The target is a DUF7668 domain-containing protein from Nocardia, possibly just one domain of it: MKSNMPGYGQFPVKDELQRPVAGVWRPVLQSVVRALACGDYQLIGEIDSVEPISDTVAAHIRGNIDSYGATLVELPDQTWETSCTMWRGGQSWLALVDLWTAEEGRSDLCLEVDICETDVGFRFEIHMVYTP

The starting binder is a nanobody (VHH): DVQLQESGGGLVQAGGSLRLSCAASGSTLSNYYTGWWRQAPGKEREFVARISFSGSTELADSVKGRFTISIDSAENTLALQMNRLKPEDTAVYYCFAFGRGLYWGQGTQVTVSS

The predicted pose of the binder on its target:
Amino acid sequence: MKSNMPGYGQFPVKDELQRPVAGVWRPVLQSVVRALACGDYQLIGEIDSVEPISDTVAAHIRGNIDSYGATLVELPDQTWETSCTMWRGGQSWLALVDLWTAEEGRSDLCLEVDICETDVGFRFEIHMVYTP
Amino acid sequence: DVQLQESGGGLVQAGGSLRLSCAASGSTLSNYYTGWWRQAPGKEREFVARISFSGSTELADSVKGRFTISIDSAENTLALQMNRLKPEDTAVYYCFAFGRGLYWGQGTQVTVSS
């Protein structure tokens, strides 16, 4: 079982281990990828808790997806078996979310997201879409 | 799996410089999200610097303008150049590689005397 890391739980953990994506983060990440899959690289203001994506970053994301040459789709549940997070100290985590395409299923594309805990929840900053 | 080994730590006066190196074996560092953490006595580990898959870098606010992170792909090493060191930079510094697992080096001690 590839996802036999200590339980992902609803809430994130602060330690030095690689962890699954916390349950509380998954709906937001699904919404982000749904927007990207529809060609909305600037993100609609409907995604609460997600920082605006700058024109520069949006252009890079678009370019990386176009250059990859496949059709991005919404995240299936299977993505959570391979997507992972690490705690960055303090109230911050890095999430690497495996993206999926119509042509391949799980692709080499990865969504890089910085996540910060706030007094009222979490704030998400989309860093990049990239192939490792 | 990747194995990581830090070097370059030591004792330095405030205002001085050190360059840490992290040699990787078993896998190519450019296939990983890589960086440095540090842990001061009695404190939790904290983020210092990272390099994303695209080569873009991020540094913690406390070290911006003083530290620089880089990868030498040919030598498969990650480096942290630390300038204008302060006593609060005293810590054990760990390199990490993240992607298909999270791997840590053993750590190298940096001590900055006032």

Numbering runs sequentially along each chain, without an antibody scheme. The site is mostly strands, where target Met86, Leu94, Leu96, Met128 and Tyr130 offer nonpolar surface alongside charged Arg88, Asp98 and Glu112. Target loops add Glu16 to Gln18 and Pro132. The binder meets this surface with all three CDRs and some framework residues. Every structure here is a prediction, and every outcome is computed from the modelled interface rather than measured. Each variant makes substitutions in the incumbent, the best binder so far, and is compared with it.

The first variant pairs Asn31His in CDR1 with Gly99Tyr in CDR3. Asn31 only grazes target Pro132, while Gly99 brushes target Gln18, Cys84 and Leu96. Computed binding goes up, and both substitutions are kept. His31 now rests on target Pro132, and Tyr99 on target Cys110 and Pro132. The added packing may outweigh the loss of two salt bridges, from binder Arg45 and Arg50 to target Glu16 and Glu112 respectively.

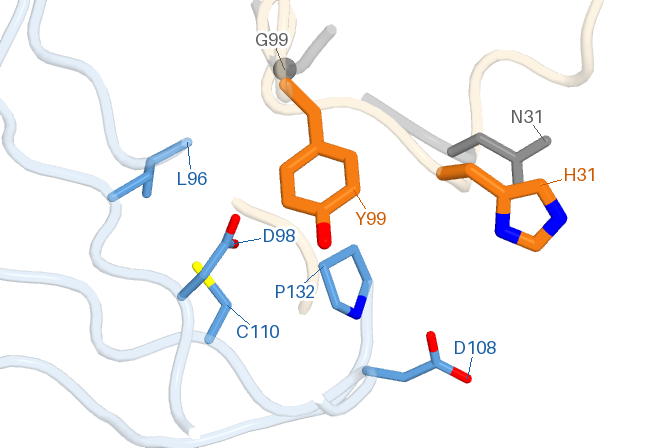
Gly99Tyr and Asn31His, with old side chains in gray, new ones in orange, and target residues including Leu96, Cys110 and Pro132 in blue. The close-ups each come from a single predicted structure, whose polar contacts are dashed; the description keeps to bonds found in a majority of the models.

Next come Phe53His in CDR2 and Tyr99Arg. Phe53 lies against target Leu96, Tyr130 and Pro132, sharing the proline with Tyr99. The predicted effect is strongly negative. His53 keeps only target Tyr130, Arg99 keeps only target Pro132, and binder Trp104 loses its hydrogen bond to the target Glu16 backbone. Reduced coverage of this nonpolar patch is a plausible cause.

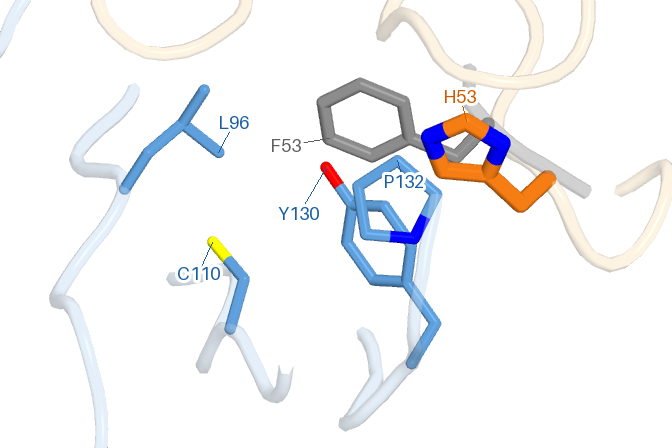
Phe53His beside target Leu96, Cys110, Tyr130 and Pro132.

Phe98Thr and Leu102Tyr both alter CDR3. Phe98 spans target Cys84, Thr85, Met86, Leu94 and Leu96, and Leu102 covers target Leu17, Gln18 and Met86. By the model, this variant is far less likely to bind. It cannot be placed reliably, so its contacts are unknown. Threonine may be too small to replace the ring, or tyrosine too bulky for the leucine's place.

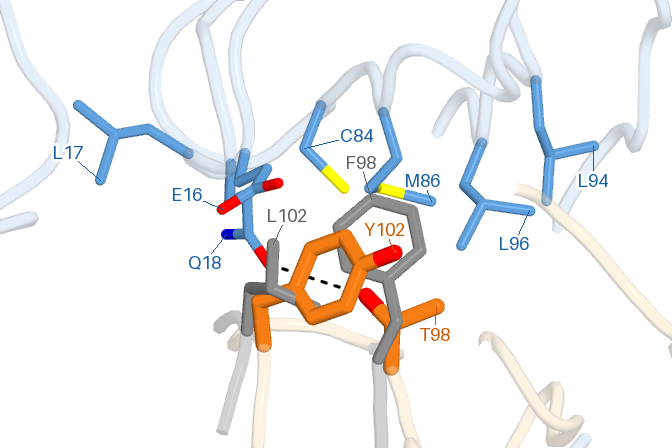
Phe98Thr and Leu102Tyr among target Leu17, Gln18, Met86, Leu94 and Leu96.

Another variant combines Tyr33Asn, Phe53Tyr and Tyr99Ile. Tyr33, in CDR1, sits on target Leu94 and Glu112, while the other two rings flank target Pro132. Computed binding falls steeply, and no dependable complex emerges. Removing two rings and adding a hydroxyl to a third could disturb packing, but the effects cannot be separated.

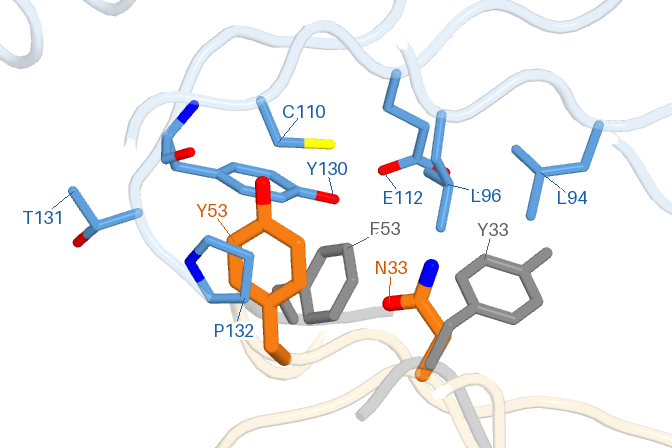
Phe53Tyr and Tyr33Asn laid onto the earlier design's pose, with target Leu94, Glu112, Tyr130 and Pro132.

Arg50Gln changes a CDR2 residue lying near the like charge of target Arg88, and Phe98Tyr adds a hydroxyl to the ring over target Met86, Leu94 and Leu96. Together they are predicted to impair binding severely, leaving the binder's position uncertain. Burying a hydroxyl may cost more than easing the repulsion saves, or the arginine may be useful.

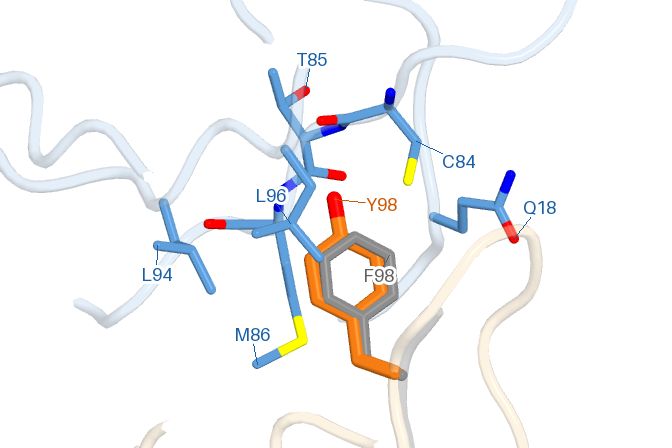
Phe98Tyr with target Cys84, Met86, Leu94 and Leu96.

His31Val and Arg100Thr follow. His31 touches target Pro132. Arg100, in CDR3, forms a salt bridge with target Asp98, hydrogen-bonds to the target Ser107 backbone and leans on target Arg106 despite their shared charge. The predicted effect is large and negative, with no trustworthy arrangement of the chains. Threonine cannot supply the salt bridge, which may be part of the reason.

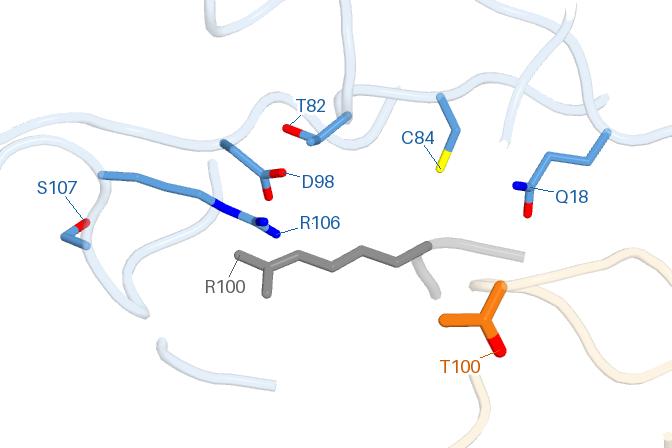
Arg100Thr near target Asp98, Arg106 and Ser107.

Phe53Met and Tyr99Val replace the ring on target Leu96, Tyr130 and Pro132 and the ring on target Cys110 and Pro132. Computed binding drops sharply, and the model finds no convincing fit. Both replacements are nonpolar, so hydrophobicity alone seems insufficient for this pair of positions.

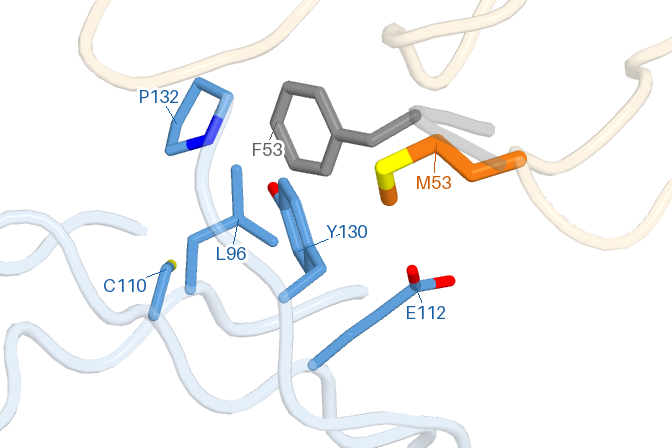
Phe53Met alongside target Leu96, Tyr130 and Pro132.

Ser54Tyr in CDR2 comes with Phe96Leu in CDR3. Ser54 contacts target Tyr130, and Phe96 contacts target Met86. The pair is predicted to improve binding and joins the incumbent. Tyr54 keeps target Tyr130, reaches target Met128 and hydrogen-bonds to target His127, while binder Leu96 stays on the same methionine as before. Framework Trp37 trades target Trp87 for Met86 and gains a hydrogen bond to the target Arg88 backbone, and binder Arg50 regains its bridge to target Glu112. The new ring probably extends the interface, and the smaller leucine may let the framework settle.

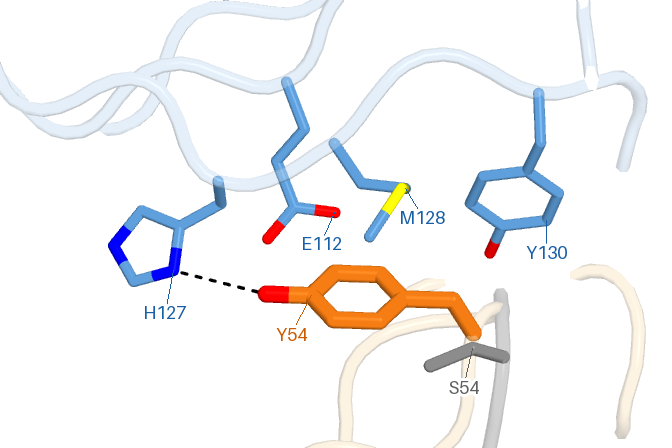
Ser54Tyr with target Glu112, His127, Met128 and Tyr130.

The next substitutions are Tyr33His, Tyr99Lys and Arg100His. In the incumbent, Tyr33 meets target Leu94 and Glu112, Tyr99 meets target Pro132, and Arg100 pairs with target Asp98. The model makes this variant much less likely to bind and cannot orient it with confidence. Histidine is shorter than tyrosine or arginine and mostly neutral, so both packing and charge pairing may suffer.

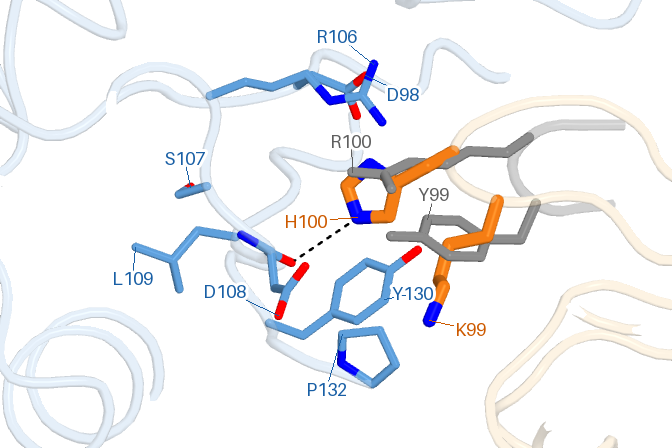
Arg100His and Tyr99Lys near target Asp98, Arg106, Asp108 and Pro132.

Tyr33His is then paired with Leu102Tyr, altering the ring on target Leu94 and Glu112 and the leucine on target Leu17, Gln18 and Met86. Computed binding goes far down, with no reliable contacts to inspect. Each substitution has now appeared in two poor variants, which casts suspicion on both without isolating either.

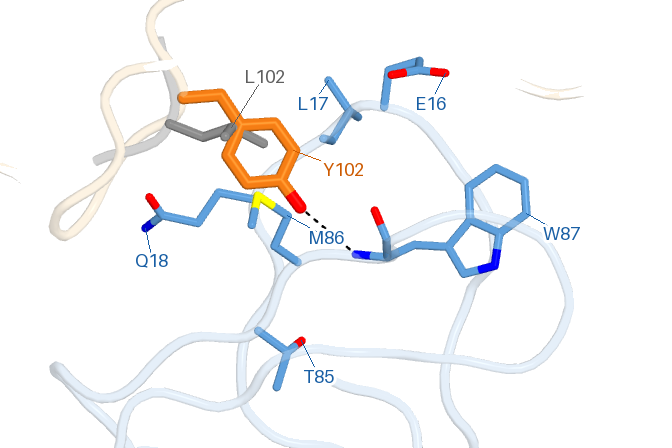
Leu102Tyr beside target Glu16, Leu17, Gln18 and Met86.

Phe53Met now accompanies Tyr99Lys. Phe53 still covers target Leu96, Tyr130 and Pro132, and Tyr99 touches that proline. Predicted binding is essentially unchanged, so the incumbent stays. Met53 and Lys99 preserve those contacts, although binder Arg50 loses its bridge to target Glu112. Flexible chains can apparently stand in for these rings. The earlier drop with Met53 may therefore reflect its partner Val99 or the different incumbent.

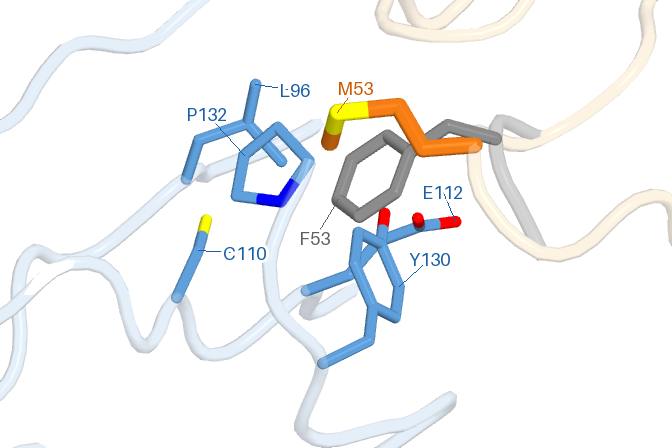
Phe53Met amid target Leu96, Glu112, Tyr130 and Pro132.

Phe53Tyr and Tyr99Glu change the same two rings around target Pro132. This combination is predicted to impair binding greatly, and the complex is left unresolved. The hydroxyl may fit poorly against nonpolar surface, or the glutamate may be repelled by target Asp98 and Asp108.

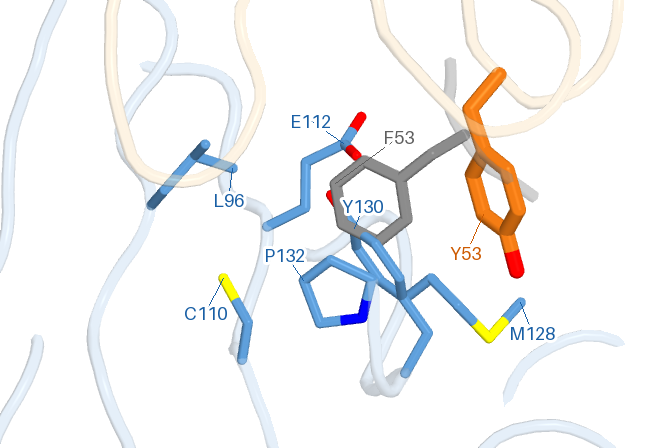
Phe53Tyr with target Leu96, Met128, Tyr130 and Pro132.

His31Leu and Leu102Thr replace a histidine that now only skims target Pro132 and the leucine against target Leu17, Gln18 and Met86. The predicted effect is heavily negative, and no credible placement results. Since Leu102 has the more substantial contacts, its shorter, more polar replacement is the likelier cause, though this is untested.

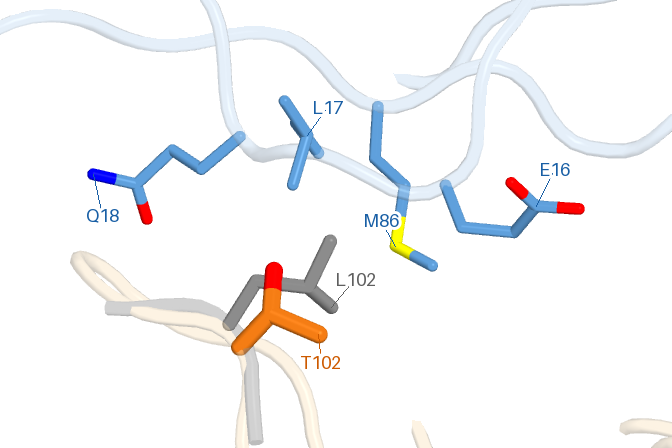
Leu102Thr next to target Leu17, Gln18 and Met86.

Ser52Arg, Phe98Ile and Gly101Asn arrive together. Ser52, in CDR2, lightly touches target Glu112, Phe98 covers the patch around target Met86, and the Gly101 backbone hydrogen-bonds to target Gln18. Computed binding plunges, without a dependable structure to show why. Isoleucine may not replace a flat ring, and either enlarged side chain could cause crowding.

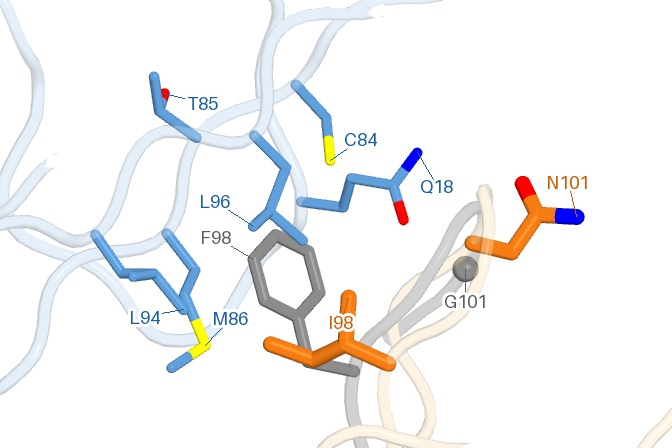
Phe98Ile and Gly101Asn with target Gln18, Cys84, Met86 and Leu96.

Tyr99Asp and Arg100Met change neighbors that engage target Pro132 and Asp98 respectively. By the model, binding becomes far less likely, and the binder's orientation is uncertain. The loop loses a positive charge and gains a negative one, which probably suits the area around target Asp98 poorly.

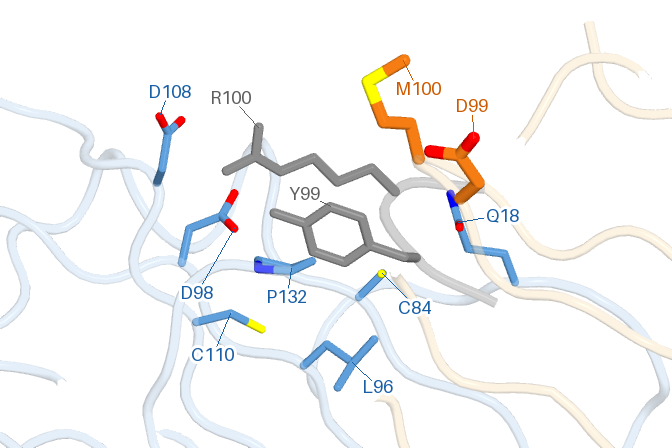
Arg100Met and Tyr99Asp laid onto the earlier design's pose, with target Asp98, Asp108, Cys110 and Pro132.

Thr34Val in CDR1 is combined with Ser52Met and Tyr54Phe. Thr34 has no persistent target contact, Ser52 grazes target Glu112, and Tyr54 engages target His127, Met128 and Tyr130. Computed binding rises, and all three are kept. Phe54 gives up the hydrogen bond and lies against target His60 and Met128. Binder Phe53 leaves target Pro132 and gains target Glu112 and Met128, while the binder Leu102 backbone hydrogen-bonds to target Gln18. Repacking of CDR2 may explain the gain. Val34 and Met52 have no lasting target contacts to explain any part they play.

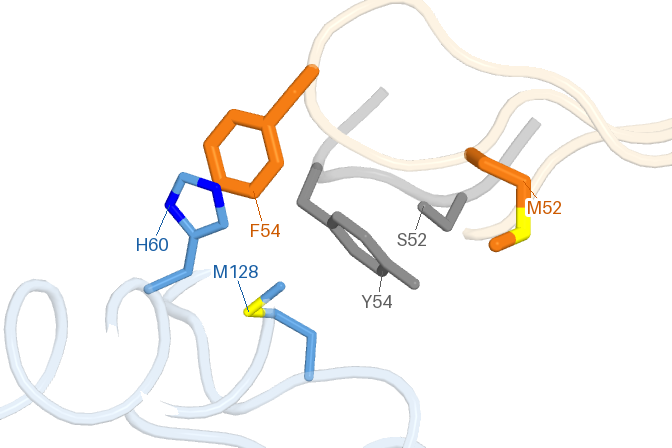
Tyr54Phe and Ser52Met with target His60 and Met128, the old binder laid onto the new pose.

This incumbent is the best design overall, with a confidently modelled interface and far better predicted binding than the start. It carries Asn31His, Thr34Val, Ser52Met, Ser54Phe, Phe96Leu and Gly99Tyr: DVQLQESGGGLVQAGGSLRLSCAASGSTLSHYYVGWWRQAPGKEREFVARIMFFGSTELADSVKGRFTISIDSAENTLALQMNRLKPEDTAVYYCLAFYRGLYWGQGTQVTVSS

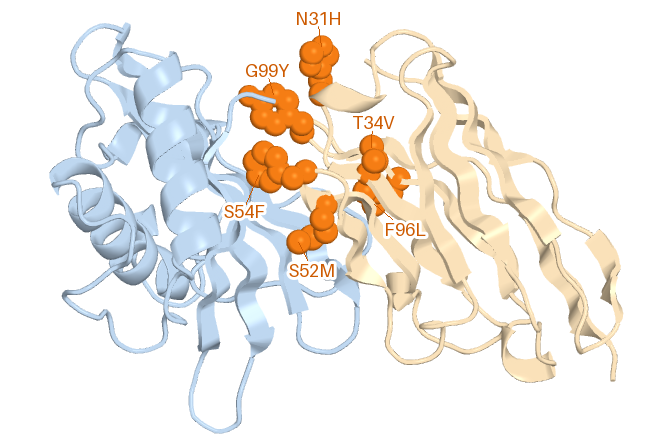
The whole final complex, with the target pale blue, the binder pale orange and side chains that differ from the start as orange spheres.

Against this target, the predictions favor broad nonpolar packing supported by charge pairs, though no substitution is tested alone. Binder Phe98 supplies a flat ring over target Met86, Leu94 and Leu96, with binder Trp37, Leu96 and Leu102 also surrounding that methionine. Binder Tyr33 covers target Leu94 and Glu112, an aromatic ring at binder position 54 reaches target Met128, and binder His31 and Tyr99 meet target Pro132. Binder positions 53 and 99 favor phenylalanine and tyrosine, but tolerate methionine and lysine as a pair.

Around this packing, the favored design pairs binder Arg50, Glu58 and Arg100 with target Glu112, Arg88 and Asp98 respectively, and bonds the backbone of binder Gly101 and Leu102 to target Gln18. The predictions disfavor binder combinations that shrink Tyr33, replace Phe98 or Leu102, add a hydroxyl at position 53, remove the charge of Arg100, or put an acidic or beta-branched side chain at position 99.